# Designing a minibinder for an HTH arsR-type domain-containing protein from Micromonosporaceae

Target sequence: MAGQTFLEADSVAAAALLGAIASPVRWRLLAFLADGATRCVCELQPVAAVPTGLLSYHLRVLREAGLVRATRRGTRVYYTIVADLPEQLHRALPAPGYACADPSVDEAVTR

Starting binder, the first baseline: SDIFEEFRKKMKKKAPGDPELSKAFSDLADVMKEVFEEDGEDENVNKLMRLVMEWVERYLEKS

Computed backbone of the complex, before any changes:
């Protein structure tokens, strides 16, 4: 279903990110990862308190939203929160008013 | 006095033009309140609430 005619891309991206965290299960998973530690799936299972297949679904939603990243170490998969969560959410929108490359070093320019 | 009421008021003031985004903010506030009532003594839950509220304020200031 392509519903792109209803929303601007900026609003769609922001709504998708908000939707990814608007779940009690996903909130608990994110909260458990909020200290920045890397945790294996075995540690996440009791926090989510859902069957393994449903846990995998929730972790995929979070990963596809860019909120966590997964790393395989041997036979285990580990998850960590994306350290720049506020920046990741900010990047989902254009920032037309940011002027970081101001050539103010050159004093020939008048304000 | 309620942090969720202040959060809702800020979102309502700053995201008025897009019904899908307004609904997403409202749904988020509802989930945060539900999780706080269930797990509100958990320090990790409170840390995440602070991060999300800070992000929303930064996002709304940009708008």

All structures and binding changes here are computed predictions, not measurements.

## Isoleucine in place of Leu28, lysine in place of Arg58

What happens to predicted affinity when these mutations enter the binder? It rises, and this design becomes the baseline. In helix 2, Leu28 packs against target Ile21, while isoleucine also reaches Ala22 and Trp27. In helix 3, Lys58 only grazes target His90, and binder Asn44 gains a hydrogen bond to target Ala31's backbone. Broader packing may help, though neither mutation is tested alone.

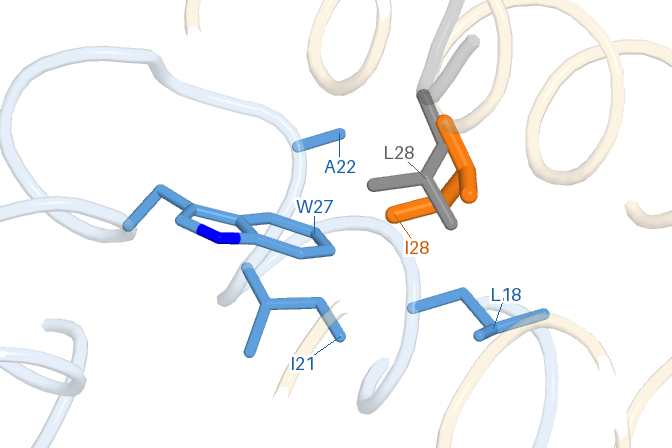
Isoleucine in place of Leu28 near target Ile21, Ala22 and Trp27, with the old side chain gray, the new one orange and target residues blue. Each close-up shows one of several predicted models, with close polar atoms joined by dashes; some don't hold up in repeat predictions, and the text doesn't count them.

## Isoleucine in place of Met49, leucine in place of Val52

Is this helix 3 variant predicted to bind less well than the baseline? Yes, less well. Both positions still touch target Trp27, and Leu52 adds Ile21. However, binder Trp55 loses its hydrogen bond to target Leu89's backbone, which may outweigh the added contact.

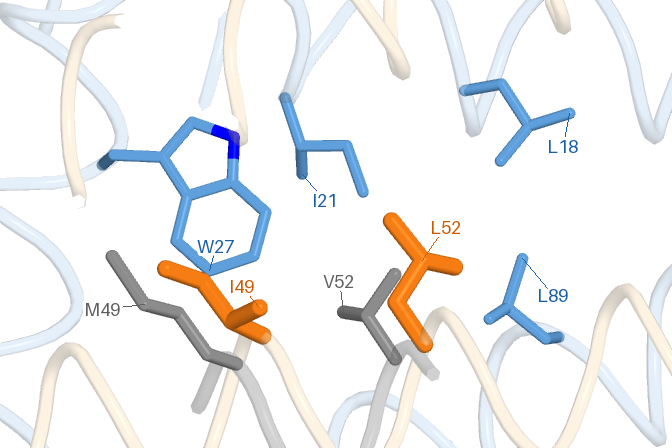
Isoleucine in place of Met49 and leucine in place of Val52, near target Ile21 and Trp27.

## Valine in place of Ala24, asparagine in place of Asp39

Do these helix 2 mutations raise, lower or preserve predicted binding? They lower it. Ala24 fits against target Ala15 and Leu18, but valine keeps only Leu18, suggesting little room for branching. Position 39 brushes target Arg28 either way, though asparagine lacks the complementary charge.

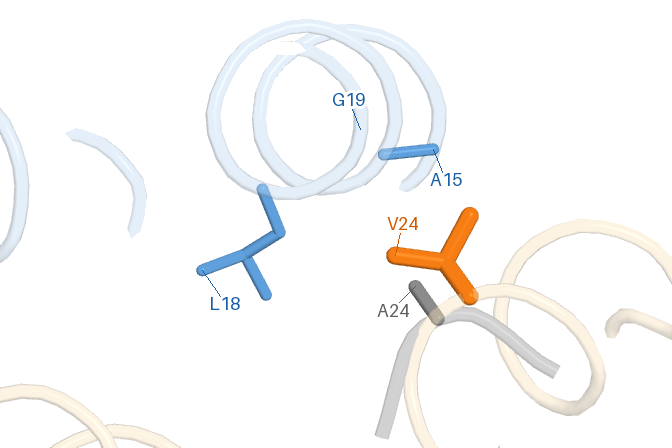
Valine in place of Ala24, near target Ala15 and Leu18.

## Phenylalanine in place of Asn44, tyrosine in place of Leu51

Compared with the baseline, does this helix 3 variant have improved predicted binding? No, it declines. Phe44 touches more of the target, adding Leu30 and Ile81, but its ring cannot replace asparagine's hydrogen bond to Ala31. Tyr51 trades target Pro86 for Leu89. The binder shifts and sheds other contacts, perhaps to accommodate the rings.

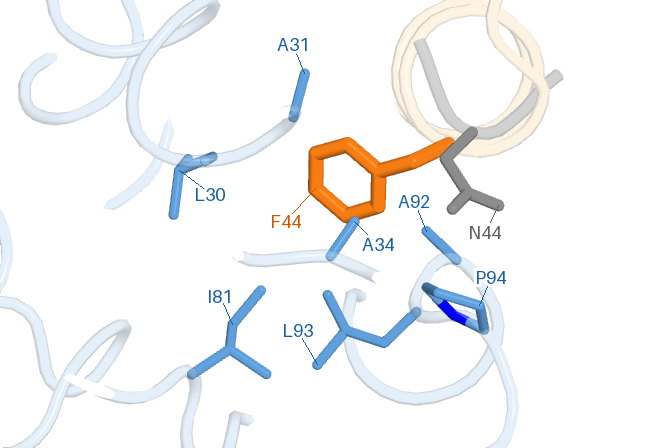
Phenylalanine in place of Asn44 near target Leu30, Ala31 and Ile81, with the old binder overlaid on the new pose.

## Tryptophan in place of Ala24, leucine in place of Val31

After these helix 2 mutations, is the binder expected to bind more or less avidly? Far less avidly, it seems, and no reliable pose emerges. In the baseline, Ala24 lies against target Ala15 and Leu18, and Val31 against Ala22, Ser23, Pro24 and Trp27. Larger side chains plausibly crowd these spots.

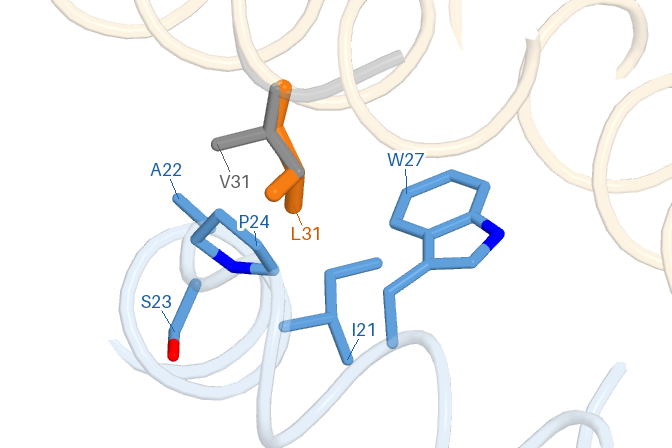
Leucine in place of Val31, overlaid on the earlier pose near target Ala22, Ser23, Pro24 and Trp27.

## Leucine in place of Asn44, threonine in place of Tyr59

What happens to predicted affinity with these mutations at opposite ends of helix 3? It falls. Leu44 still touches target Ala31 but loses the hydrogen bond and the Ala34 contact. Threonine seems too short to reach target Leu93 and Pro94, which tyrosine's ring covers.

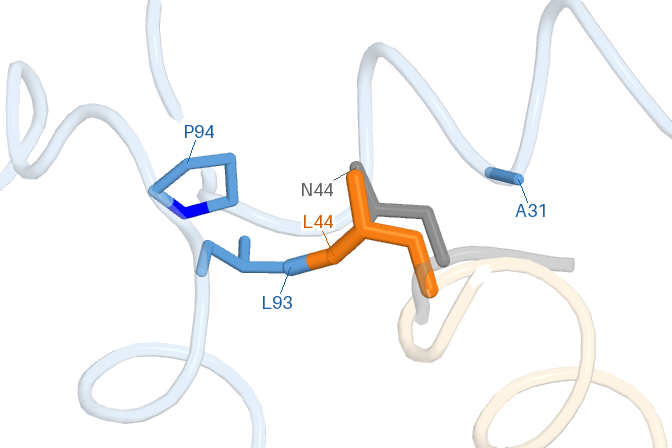
Leucine in place of Asn44 near target Ala31, with the old binder overlaid on the new pose.

## Tryptophan in place of Ala24, tryptophan in place of Met49, glutamine in place of Val52

Is this design predicted to bind less well than the baseline? Yes, far less well, and its placement is uncertain. Trp24 again puts bulk beside target Ala15 and Leu18. In helix 3, a large ring and a polar amide replace two nonpolar partners of target Trp27. Any of the three could be responsible.

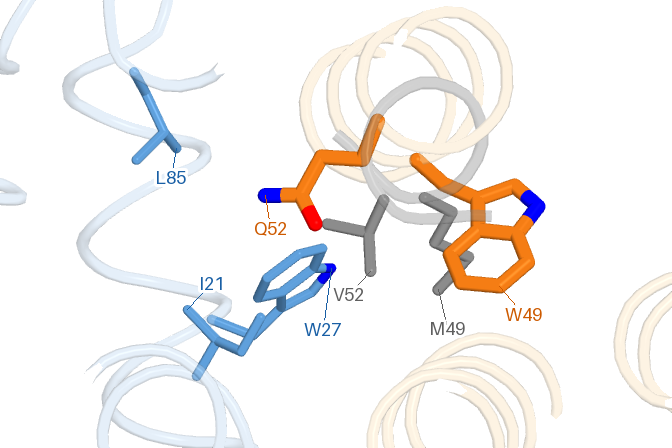
Tryptophan in place of Met49 and glutamine in place of Val52, near target Ile21 and Trp27.

## Phenylalanine in place of Leu21, isoleucine in place of Tyr59

Do these mutations raise, lower or preserve predicted binding? They lower it. In helix 2, Phe21 gives up leucine's contacts with target Ala14 and Ala15 for polar Ser11, while Ile59 holds target Leu93 but misses Pro94. Both changes appear to thin the nonpolar packing.

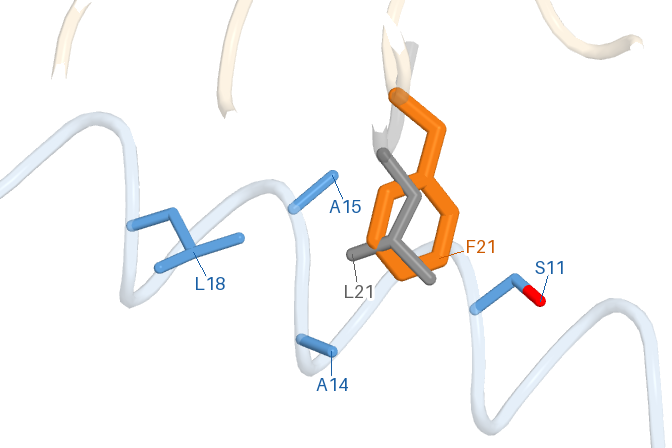
Phenylalanine in place of Leu21, near target Ser11, Ala14 and Ala15.

## Tryptophan in place of Phe25, tryptophan in place of Glu34, glycine in place of Val52

Does this design improve on the baseline's predicted binding? No, binding declines sharply, leaving no dependable structure to inspect. The tryptophans enlarge helix 2 residues facing target Leu18 and Pro24. Glycine removes a side chain that contacts target Trp27 and may also destabilize helix 3.

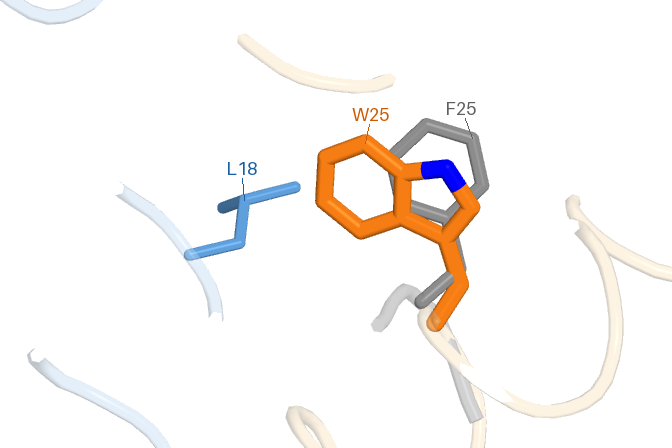
Tryptophan in place of Phe25, overlaid on the earlier pose near target Leu18.

## Tryptophan in place of Glu20, leucine in place of Met49

After these mutations, is the binder expected to bind more or less avidly? Less avidly, apparently. Early in helix 2, Glu20 only skims target Ala15, whereas tryptophan reaches Phe6 and Val12. Leu49 keeps target Trp27, and binder Leu21 exchanges target Ala15 for Pro94. These contacts do not clearly explain the decline.

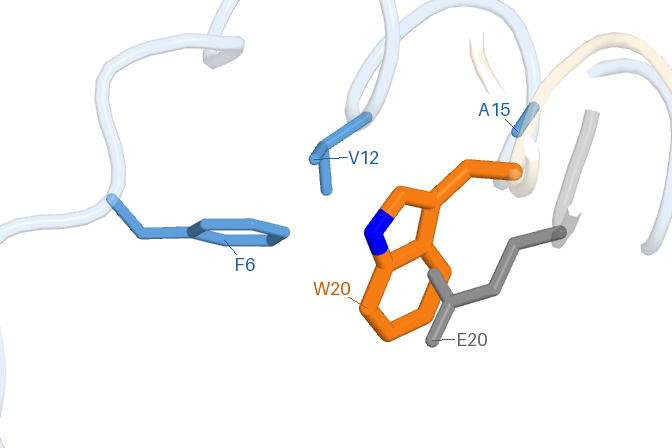
Tryptophan in place of Glu20, near target Phe6, Val12 and Ala15.

## Leucine in place of Ile28, isoleucine in place of Met49, arginine in place of Trp55

What happens to predicted affinity when these mutations are introduced? It rises, and all three carry into the new baseline. In helix 3, Arg55 loses tryptophan's contacts with target Leu18 and Ala92 and its hydrogen bond to Leu89. Yet it still packs against Leu89 and Leu93 and hydrogen-bonds to His90, so its long stem and polar tip may suit this mixed surface.

The restored Leu28 trades target Trp27 for Leu18, while Ile49 stays on Trp27. Binder Phe25 gains target Leu93, and binder Val45's backbone hydrogen-bonds to target Trp27. The credit cannot be divided.

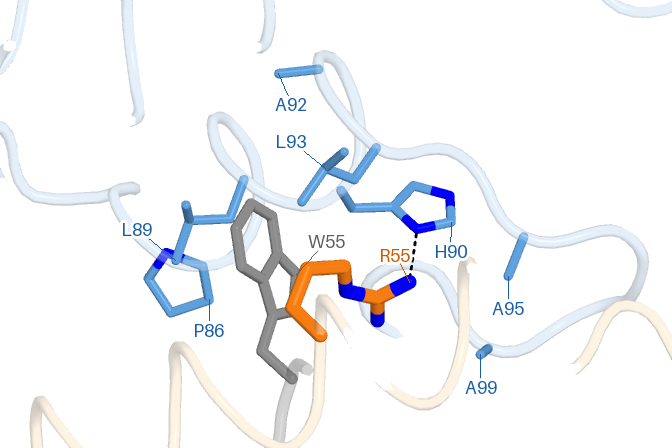
Arginine in place of Trp55, near target Leu89, His90 and Leu93.

## Phenylalanine in place of Asp18, lysine in place of Val35

Is this design predicted to bind less well than the baseline? Yes, much less well. In the loop before helix 2, Phe18 touches target Glu8 and Ser11 but forfeits aspartate's hydrogen bond to Ser11. Lys35 loses target Pro24 and brings positive charge near Arg28, whose salt bridges with binder Glu38 and Asp39 disappear. Repulsion probably contributes.

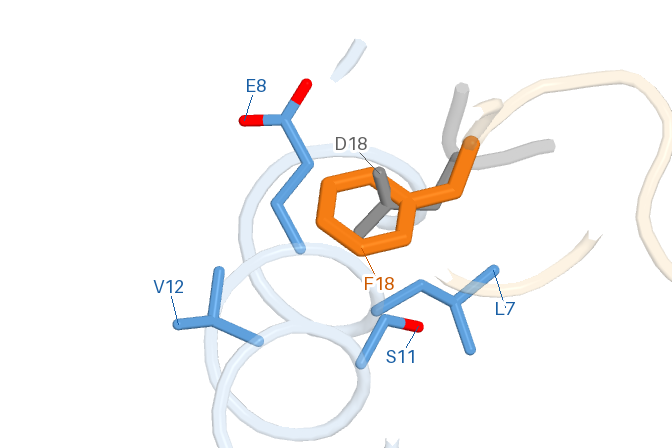
Phenylalanine in place of Asp18, near target Glu8 and Ser11.

## Glutamine in place of Glu34, methionine in place of Val52

Do these mutations raise, lower or preserve predicted binding? They raise it, making this design the baseline. Gln34 touches target Pro24 as glutamate does. Met52 keeps target Ile21 and Trp27 and adds Leu89, although binder Leu28 and Leu51 lose some packing. A flexible, unbranched chain may span this patch better than valine or leucine, but its effect is not isolated.

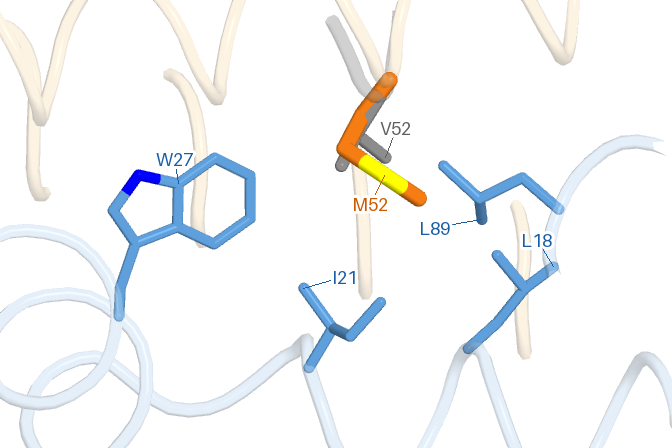
Methionine in place of Val52, near target Ile21, Trp27 and Leu89.

## Threonine in place of Val31, tryptophan in place of Tyr59, glutamine in place of Ser63

Compared with the baseline, is predicted binding improved? No, it is about on a par, so the baseline stays. Thr31, similar in shape to valine, keeps its contacts and hydrogen-bonds to target Ala22's backbone. Trp59 adds target Ala9, and the terminal Gln63 grazes Pro94. The additions bring no evident net gain.

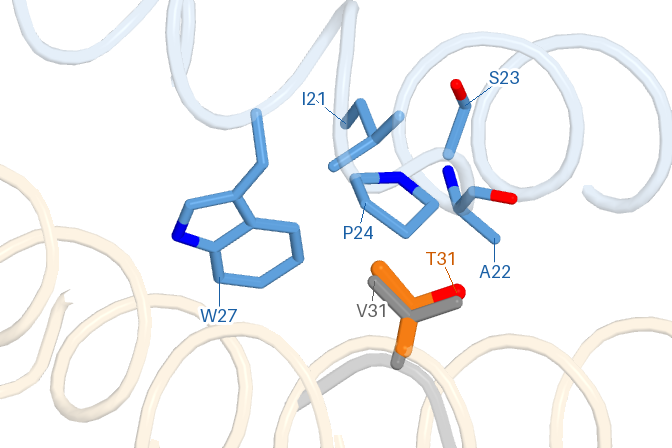
Threonine in place of Val31, near target Ala22, Ser23, Pro24 and Trp27.

## Isoleucine in place of Val45, tryptophan in place of Tyr59, glutamine in place of Ser63

After these mutations, is the binder expected to bind more or less avidly? Less avidly, it seems. Trp59 covers target Leu93 and Pro94 as tyrosine does, and Gln63 makes no lasting contact. Early in helix 3, Ile45 reaches target Arg28 but loses the backbone hydrogen bond to Trp27, while binder Asp39 stops packing against Arg28. Crowding at position 45 is a plausible cause.

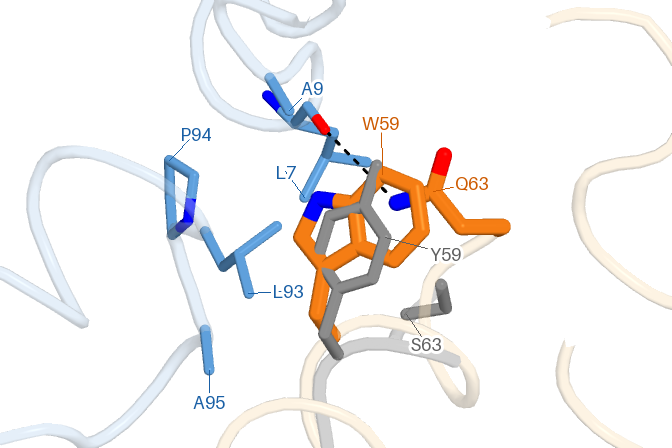
Tryptophan in place of Tyr59 and glutamine in place of Ser63, near target Leu93 and Pro94.

## Tryptophan in place of Glu20, alanine in place of Leu51

What happens to predicted affinity with this pair? It falls steeply. Trp20 rests on target Val12, which glutamate only brushes, but Ala51 loses leucine's hold on target Leu85 and Leu89. Binder Val45 also stops packing against target Trp27. The earlier Trp20 design suffers less, hinting that Leu51 matters, though the backgrounds differ.

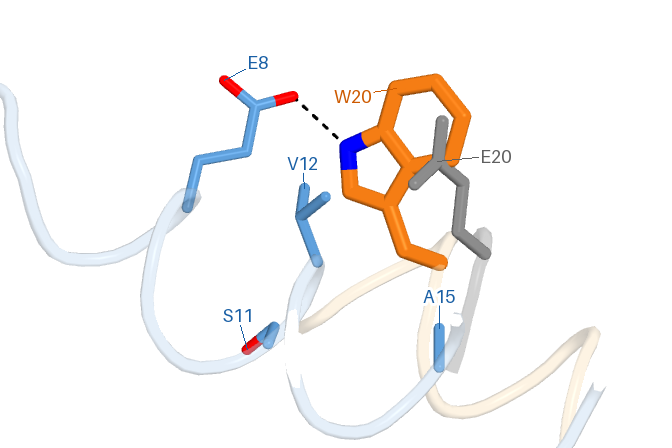
Tryptophan in place of Glu20, near target Val12 and Ala15.

## Threonine in place of Val35, phenylalanine in place of Leu48, tryptophan in place of Leu51

Is this design predicted to bind less well than the baseline? Yes, far less well. Thr35 loses target Pro24, Phe48 keeps Trp27 and Leu30 without adding partners, and Trp51 swaps Leu85 for Pro86. Binder Asn44 loses its hydrogen bond to target Ala31, suggesting that the rings disturb the seating of helix 3.

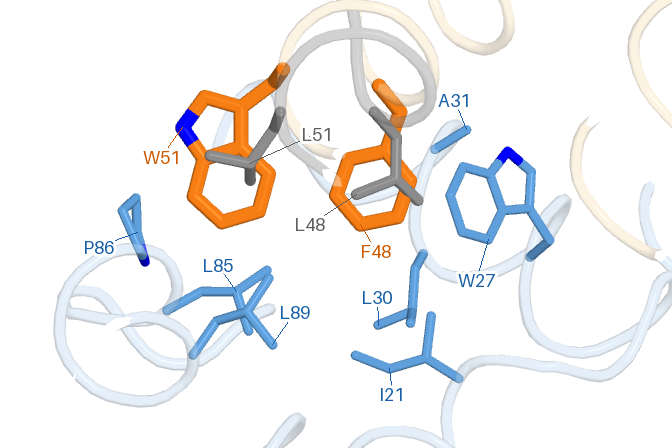
Phenylalanine in place of Leu48 and tryptophan in place of Leu51, near target Trp27, Leu30 and Leu89.

## What the predictions favor

The best design carries Gln34, Ile49, Met52, Arg55 and Lys58. Its modelled interface is confident, and its predicted binding is far better than the starting binder's.

Final sequence: SDIFEEFRKKMKKKAPGDPELSKAFSDLADVMKQVFEEDGEDENVNKLIRLMMERVEKYLEKS

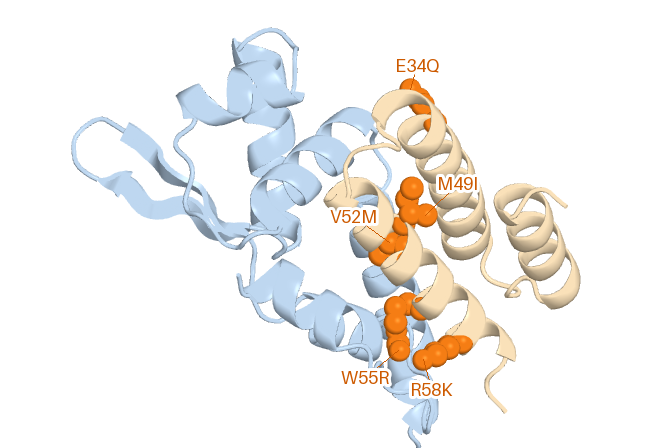
The final complex, with the target pale blue, the binder pale orange and side chains that differ from the start as orange spheres.

The predictions favor mostly aliphatic side chains around target Trp27, supplied by binder Leu28, Val31, Met32, Val35, Val45, Leu48, Ile49 and Met52. Target Ala14, Ala15 and Leu18 suit binder Leu21, a small Ala24 and Phe25. Target Leu85 and Leu89 suit leucine at 51, with Met52 and Arg55 also reaching Leu89, while Leu93 and Pro94 suit an aromatic ring at 59.

The favored polar partners are binder Glu38 and Asp39 for target Arg28, Asn44 for the backbone of Ala31, and Arg55, which in the final design hydrogen-bonds to the backbone of Leu93.

Because the mutations come in groups, the warnings are inferences: avoid bulk at binder positions 20, 21 and 24, rings at 44, 48 and 51, shortened side chains at 51, 52 and 59, and positive charge near target Arg28. Extra contacts alone do not reliably improve predicted binding, especially when they cost an existing hydrogen bond.